User: The target is a PadR family transcriptional regulator from Eubacteriales.

Target sequence: MARGRSNFKMGTVEMIVLFLLQKQNLYGYQLTTLIKKQSNGNVIVTESTLYPTLYKLLKNGYISDREMPIGKRRIRVYYHLEDAGKDCLADLLEDYHEITVGIERILTSNLEFTEGKDESGD

Starting binder sequence: DEEEEIEEIKMAIYAMLMEIDEQVDRMLDAIEELEEEEEDDEEARKALREAEEILNEVQRILHELMRAILRLQ

The predicted pose of the binder on its target:
Amino acid sequence: MARGRSNFKMGTVEMIVLFLLQKQNLYGYQLTTLIKKQSNGNVIVTESTLYPTLYKLLKNGYISDREMPIGKRRIRVYYHLEDAGKDCLADLLEDYHEITVGIERILTSNLEFTEGKDESGD
Amino acid sequence: DEEEEIEEIKMAIYAMLMEIDEQVDRMLDAIEELEEEEEDDEEARKALREAEEILNEVQRILHELMRAILRLQ
Repeated sequence: MARGRSNFKMGTVEMIVLFLLQKQNLYGYQLTTLIKKQSNGNVIVTESTLYPTLYKLLKNGYISDREMPIGKRRIRVYYHLEDAGKDCLADLLEDYHEITVGIERILTSNLEFTEGKDESGD
Repeated sequence: DEEEEIEEIKMAIYAMLMEIDEQVDRMLDAIEELEEEEEDDEEARKALREAEEILNEVQRILHELMRAILRLQ
């Protein structure tokens, strides 16, 4: 049983997909495979999460689909990052960085205030 | 909200079509591998080519459906 991986179920899939497409056009199986491989199994995006995400990106014009011949007989659908998607990615990366810094501050903070504690002897 | 519910249905249909398309790609990958292994068996190669042609046609239909769903505004 594969115990060393975690299921990634929240929030950053759009950013990750746009980032990978910035490097080259990719198809759906490549996206799931690259996310798992490049995260060392710590981020797993299932088909049930990926394809609704791709639909939203297509509808907003952030990506487009491209039919590309592969080999002699096949045509495969690749996804391509559009200019609007590049702008969206830049915004998402900035937001992610700022949020991640903020979360790290919370996770490394001590509770510094003492609510309701008062030394009455003095 | 009827507009939000309709959009969710369109997204669900599109996602299902994409999942089917991905499975067809995996079937085509497997067929190409078998064609390499069955290079000297003409009857097997003919059957594999016929399956490939059918699956390619299924994919063309899937791609048309995917585009149609996207065009529904």

Expert: All the structures and effects discussed here come from computation, not from experiment.

User: Is this binder improved by E7T?

Expert: It appears not; predicted binding is about the same. E7, in the binder's first helix, lies against the target's Y55, hydrogen-bonds to it and forms a salt bridge with the target's K59. The shorter threonine only grazes Y55, so those polar contacts seem dispensable. The starting design stays.

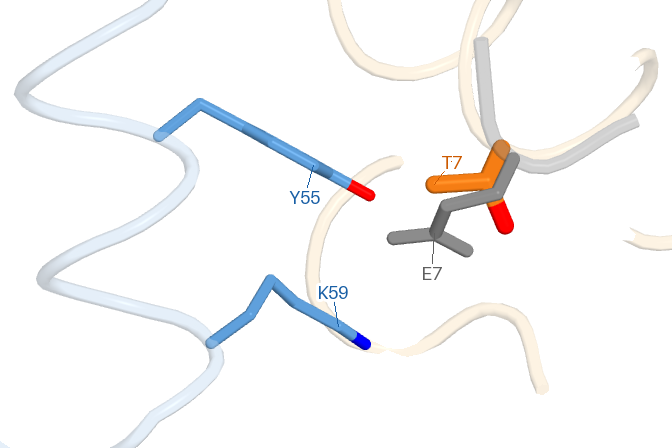
E7T beside the target's Y55 and K59, with the old side chain in gray, the new one in orange and target residues in blue. Here and below, any dashes link polar atoms that lie close in one sampled model; the text follows the consensus of the predictions, so the two can differ.

User: Would ordering K10T give me a better binder than I have now?

Expert: No, it is predicted to be equivalent. The binder's K10 sits near the target's K59, another positive charge. Threonine removes that pairing and rests against the target's Y55, but flexible, exposed lysines may repel each other too little for this to matter. K10 stays.

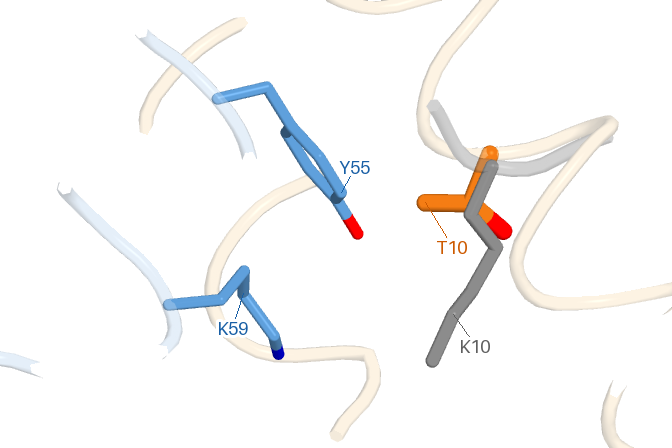
K10T with the target's Y55 and K59.

User: Quick question: do M11I and D25E together make the binder bind the target better?

Expert: No, modelled binding stays about the same. In the first helix, M11 touches the target's P52, Y55 and K56, and isoleucine keeps P52 and Y55. Farther along, E25 preserves D25's salt bridges to the target's R74 and R76 but loses a backbone hydrogen bond with R74. The binder's E22 also loses its hydrogen bond to the target's Y51. Retaining the hydrophobic and acidic character may be enough here. Neither substitution is kept.

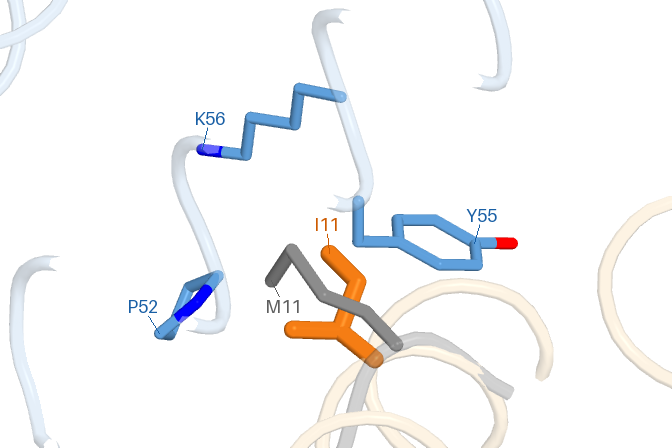
M11I with the target's P52, Y55 and K56.

User: Tell me whether K10W with M11Y affects how the binder binds the target.

Expert: It seems to: predicted binding weakens. W10 only brushes the target's Y55, while Y11 keeps Y55 but loses methionine's contacts with P52 and K56. The binder's E7 also loses its hydrogen bond to Y55. Adjacent bulky rings may fit this helical surface poorly, though the blame cannot be assigned to either. Both are dropped.

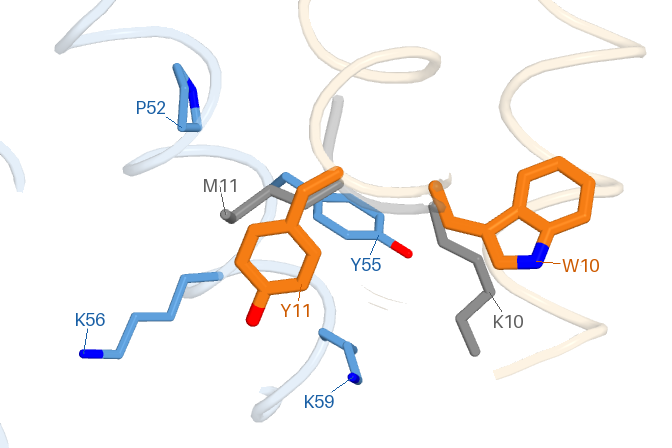
K10W and M11Y with the target's P52, Y55, K56 and K59.

User: Briefly: M18F plus L70P, and binding?

Expert: They greatly impair it, by prediction. F18, in the first helix, keeps methionine's contact with the target's Y51 and adds Y79. In the second helix, L70 rests against the target's Y55, L58 and K59, and proline loses K59. Proline lacks the backbone NH that a helix needs, making it a plausible culprit, but the rigid phenylalanine could also crowd the interface. The starting design remains the best so far.

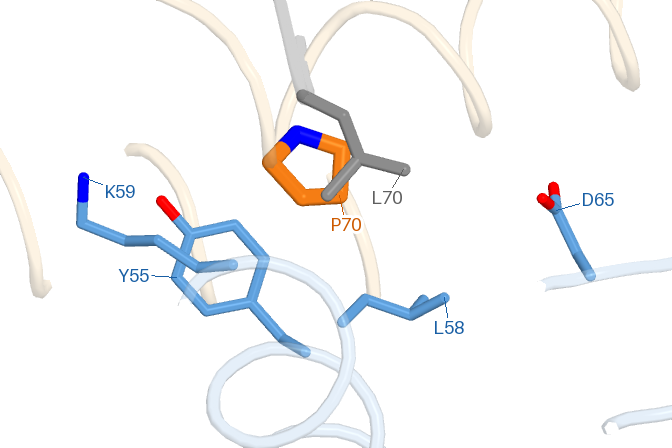
L70P with the target's Y55, L58, K59 and D65.

User: Predict the consequence of Y14W for target engagement.

Expert: Probably stronger engagement. Y14, in the binder's first helix, contacts the target's Y55 and L58. Tryptophan keeps both and also reaches Y51 and L54. Its broader ring likely fills this aromatic and aliphatic patch more completely, outweighing the loss of the hydrogen bond from the binder's E22 to Y51. This becomes the best design so far, and W14 is carried forward.

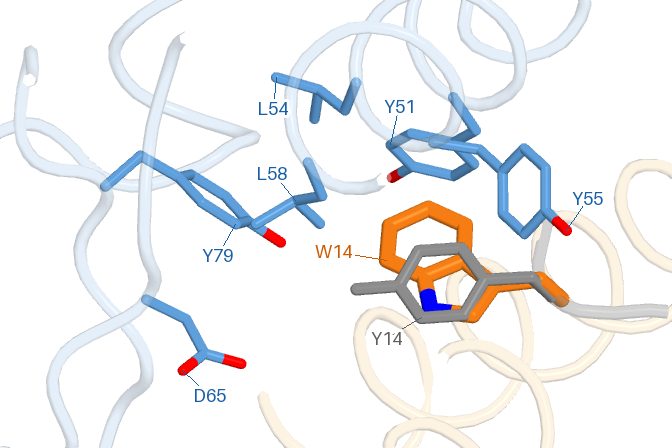
Y14W among the target's Y51, L54, Y55, L58, D65 and Y79.

User: Is the W14 binder improved by E52V and H63N?

Expert: It appears not; the prediction hardly changes. Both lie in the second helix. Valine gives up E52's salt bridge to the target's R73 and only skims that residue, while asparagine retains little of H63's contact with the target's V77. Neither original contact seems essential, and neither substitution is kept.

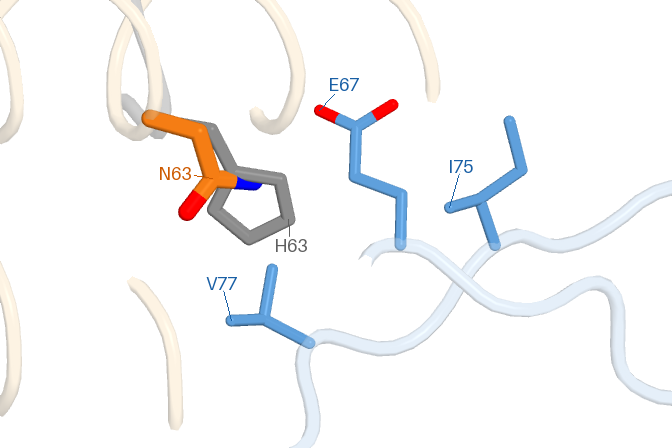
H63N with the target's E67, I75 and V77.

User: Would ordering M18A with E53D give me a better binder than I have now?

Expert: Yes, a better binder is predicted. In the W14 design, M18 touches the target's Y51 and Y79, whereas alanine touches only Y51. In the second helix, E53 has no lasting target contact, but D53 forms a salt bridge with the target's R73.

Elsewhere, the binder's E22 regains its hydrogen bond to Y51, while its N56 loses one to the R73 backbone and its R67 loses a salt bridge to the target's D65. A smaller residue at 18 may let the helix settle against Y51, though this pair alone cannot separate that from the new salt bridge. Both substitutions join W14 in the best design so far.

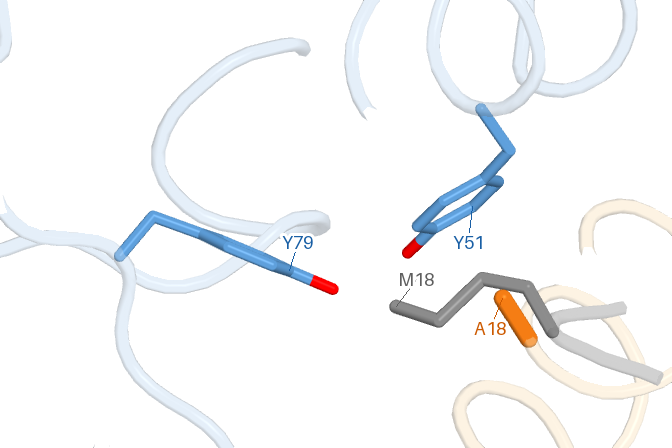
M18A with the target's Y51 and Y79.

User: Quick question: does A15R make the binder bind the target better?

Expert: No, it is predicted to bind far worse. The binder's A15, next to W14, sits against the target's Y51 and P52. Arginine keeps these and reaches S48, but the binder's R26 and H63 lose contact with the target's Y29 and I75, respectively. A long, charged side chain in a spot suited to a methyl group probably disturbs how the helices sit. A15 stays.

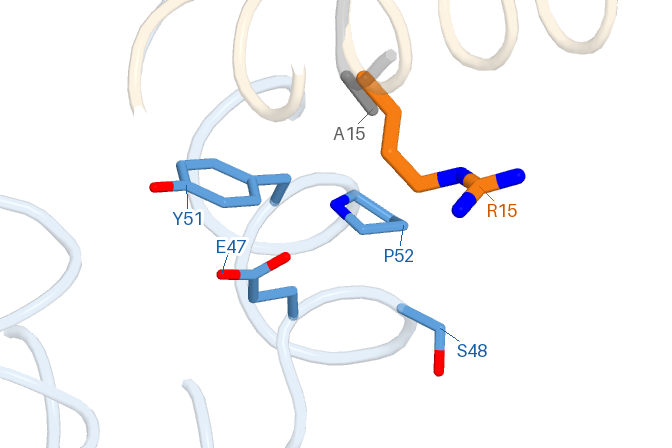
A15R with the target's E47, S48, Y51 and P52.

User: Tell me whether R26N with E64A affects how the binder binds the target.

Expert: It doesn't appear to in the predictions. R26, in the first helix, leans on the target's Y29 but also lies near the positively charged R74 and R76. Asparagine gives up both the contact and the possible repulsion, which might cancel out. Position 64, in the second helix, has no persistent target contact as either residue. Neither substitution is adopted.

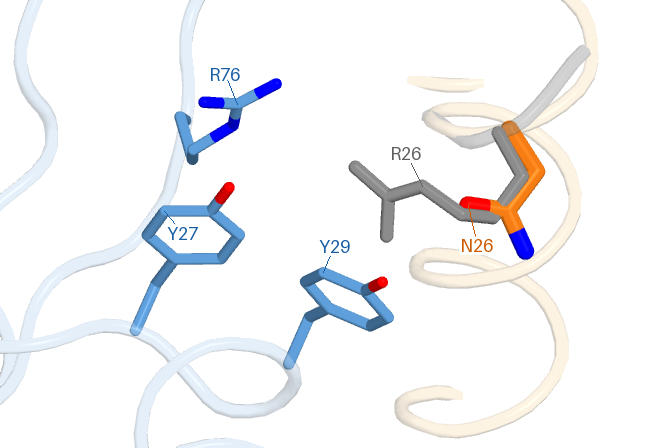
R26N with the target's Y27, Y29 and R76.

User: Briefly: A15N and binding?

Expert: It is expected to impair it severely. Asparagine touches the target's Y51 and P52 just as alanine does, and the binder's H63 again loses the target's I75. Those contacts say little about so large a drop. The amide is probably too bulky or too polar for this close approach, so A15 remains.

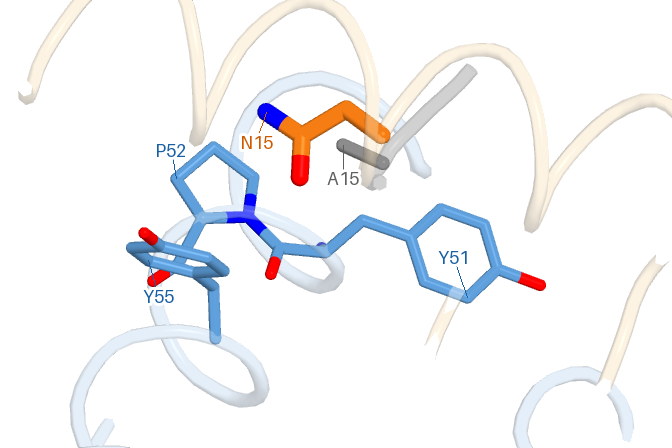
A15N with the target's Y51, P52 and Y55.

User: Predict the consequence of D53S for target engagement.

Expert: Probably no change in engagement. Serine loses D53's salt bridge to the target's R73 and makes no stable contact in its place. Since that bridge seems expendable, the earlier gain from M18A with E53D more likely came from A18. The best design so far keeps D53.

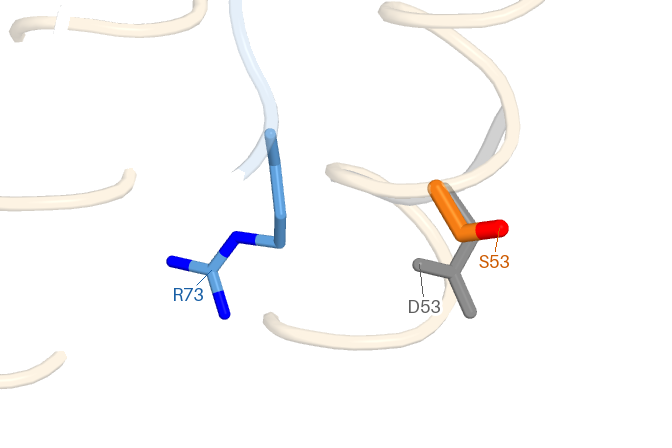
D53S with the target's R73.

User: Is this binder improved by E19M and E22Q?

Expert: It appears not; computed binding is much the same. In the first helix, M19 lies against the target's E47 and Y51, as E19 does. Q22 removes a negative charge near E47, but loses E22's hydrogen bond to Y51 and only lightly touches Y27, Y29, E47 and Y51. Less repulsion may offset the looser contact. Both glutamates stay.

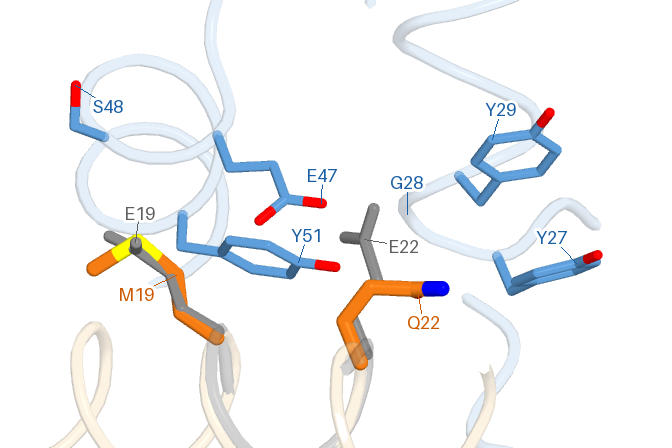
E19M and E22Q with the target's Y27, G28, Y29, E47, S48 and Y51.

User: Would ordering A15D give me a better binder than I have now?

Expert: No, a far worse one is predicted. Aspartate still meets the target's Y51 and P52, and the binder's H63 once more loses the target's I75. Positive, neutral and negative replacements all fare badly at 15, which points to limited room or the cost of burying a polar group, rather than to the sign of the charge. A15 is retained.

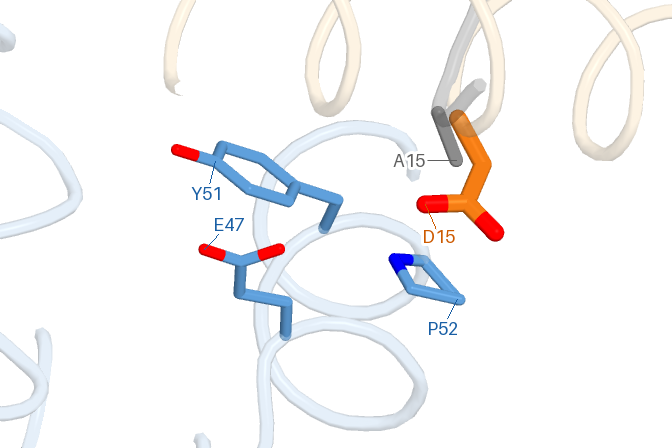
A15D with the target's E47, Y51 and P52.

User: Quick question: does A18Q make the binder bind the target better?

Expert: No, modelled binding is much worse. Glutamine keeps alanine's contact with the target's Y51 and adds a hydrogen bond to Y79, but the binder's E22 loses its hydrogen bond to Y51. The similarly sized methionine was tolerated here, so the cost may come from burying a polar amide as well as from added bulk. A18 stays.

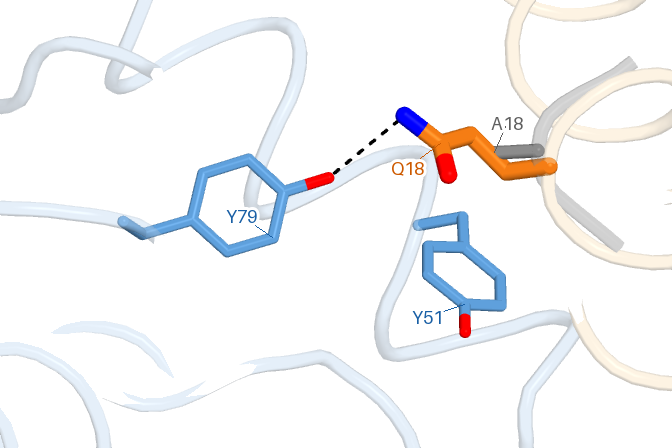
A18Q with the target's Y51 and Y79.

User: Tell me whether D21Y with H63R affects how the binder binds the target.

Expert: It doesn't appear to; predicted binding is comparable. D21, in the first helix, has no consistent target contact, whereas tyrosine hydrogen-bonds to the backbone of the target's I75 and rests on V77. R63 keeps histidine's contacts with I75 and V77 and adds a salt bridge to the target's E67. These added contacts do not explain the flat outcome, and neither substitution is kept.

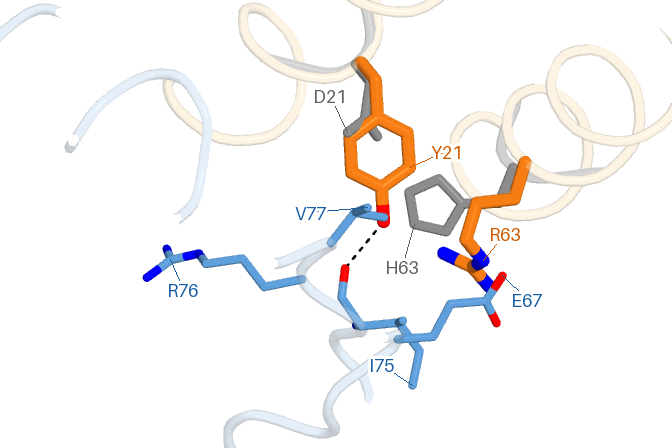
D21Y and H63R with the target's E67, I75, R76 and V77.

User: Which design is best overall?

Expert: The one carrying Y14W, M18A and E53D. It is predicted to bind far better than the starting design, with a confidently modelled interface.

Final binder sequence: DEEEEIEEIKMAIWAMLAEIDEQVDRMLDAIEELEEEEEDDEEARKALREAEDILNEVQRILHELMRAILRLQ

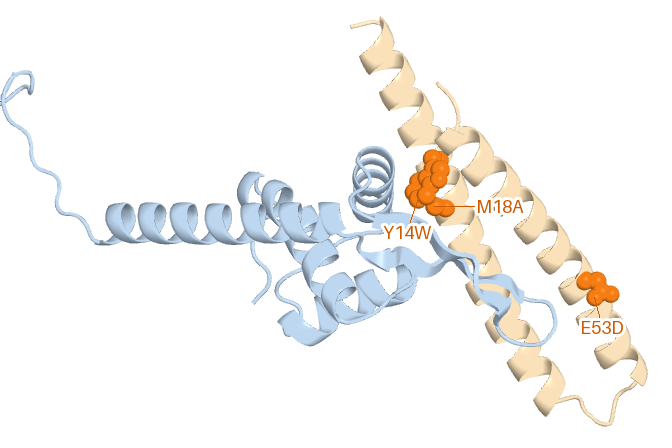
The final complex, with the target in pale blue, the binder in pale orange and side chains that differ from the start as orange spheres.

User: What does this target want from a binder?

Expert: The predictions favor a close, nonpolar fit against the target helix bearing Y51, P52, L54, Y55 and L58. On the binder, that means tryptophan at 14 to fill the patch, with alanines at 15 and 18 against Y51. Methionine or isoleucine at 11 and leucine at 70 flank this core.

The binder's acidic D25, D29 and E32 pair with the target's R74, and D25 and D29 also with R76, although the need for those charges is untested. Positions 7, 19, 21, 22, 26, 52, 53, 63 and 64 appear tolerant of the substitutions tried, and extra polar contacts at the edges bring no clear predicted gain.

Above all, the predictions argue against larger polar or charged residues at 15 and 18, even when they add a contact. They also disfavor bulky aromatics at 10 and 11 together, and proline at 70 combined with phenylalanine at 18.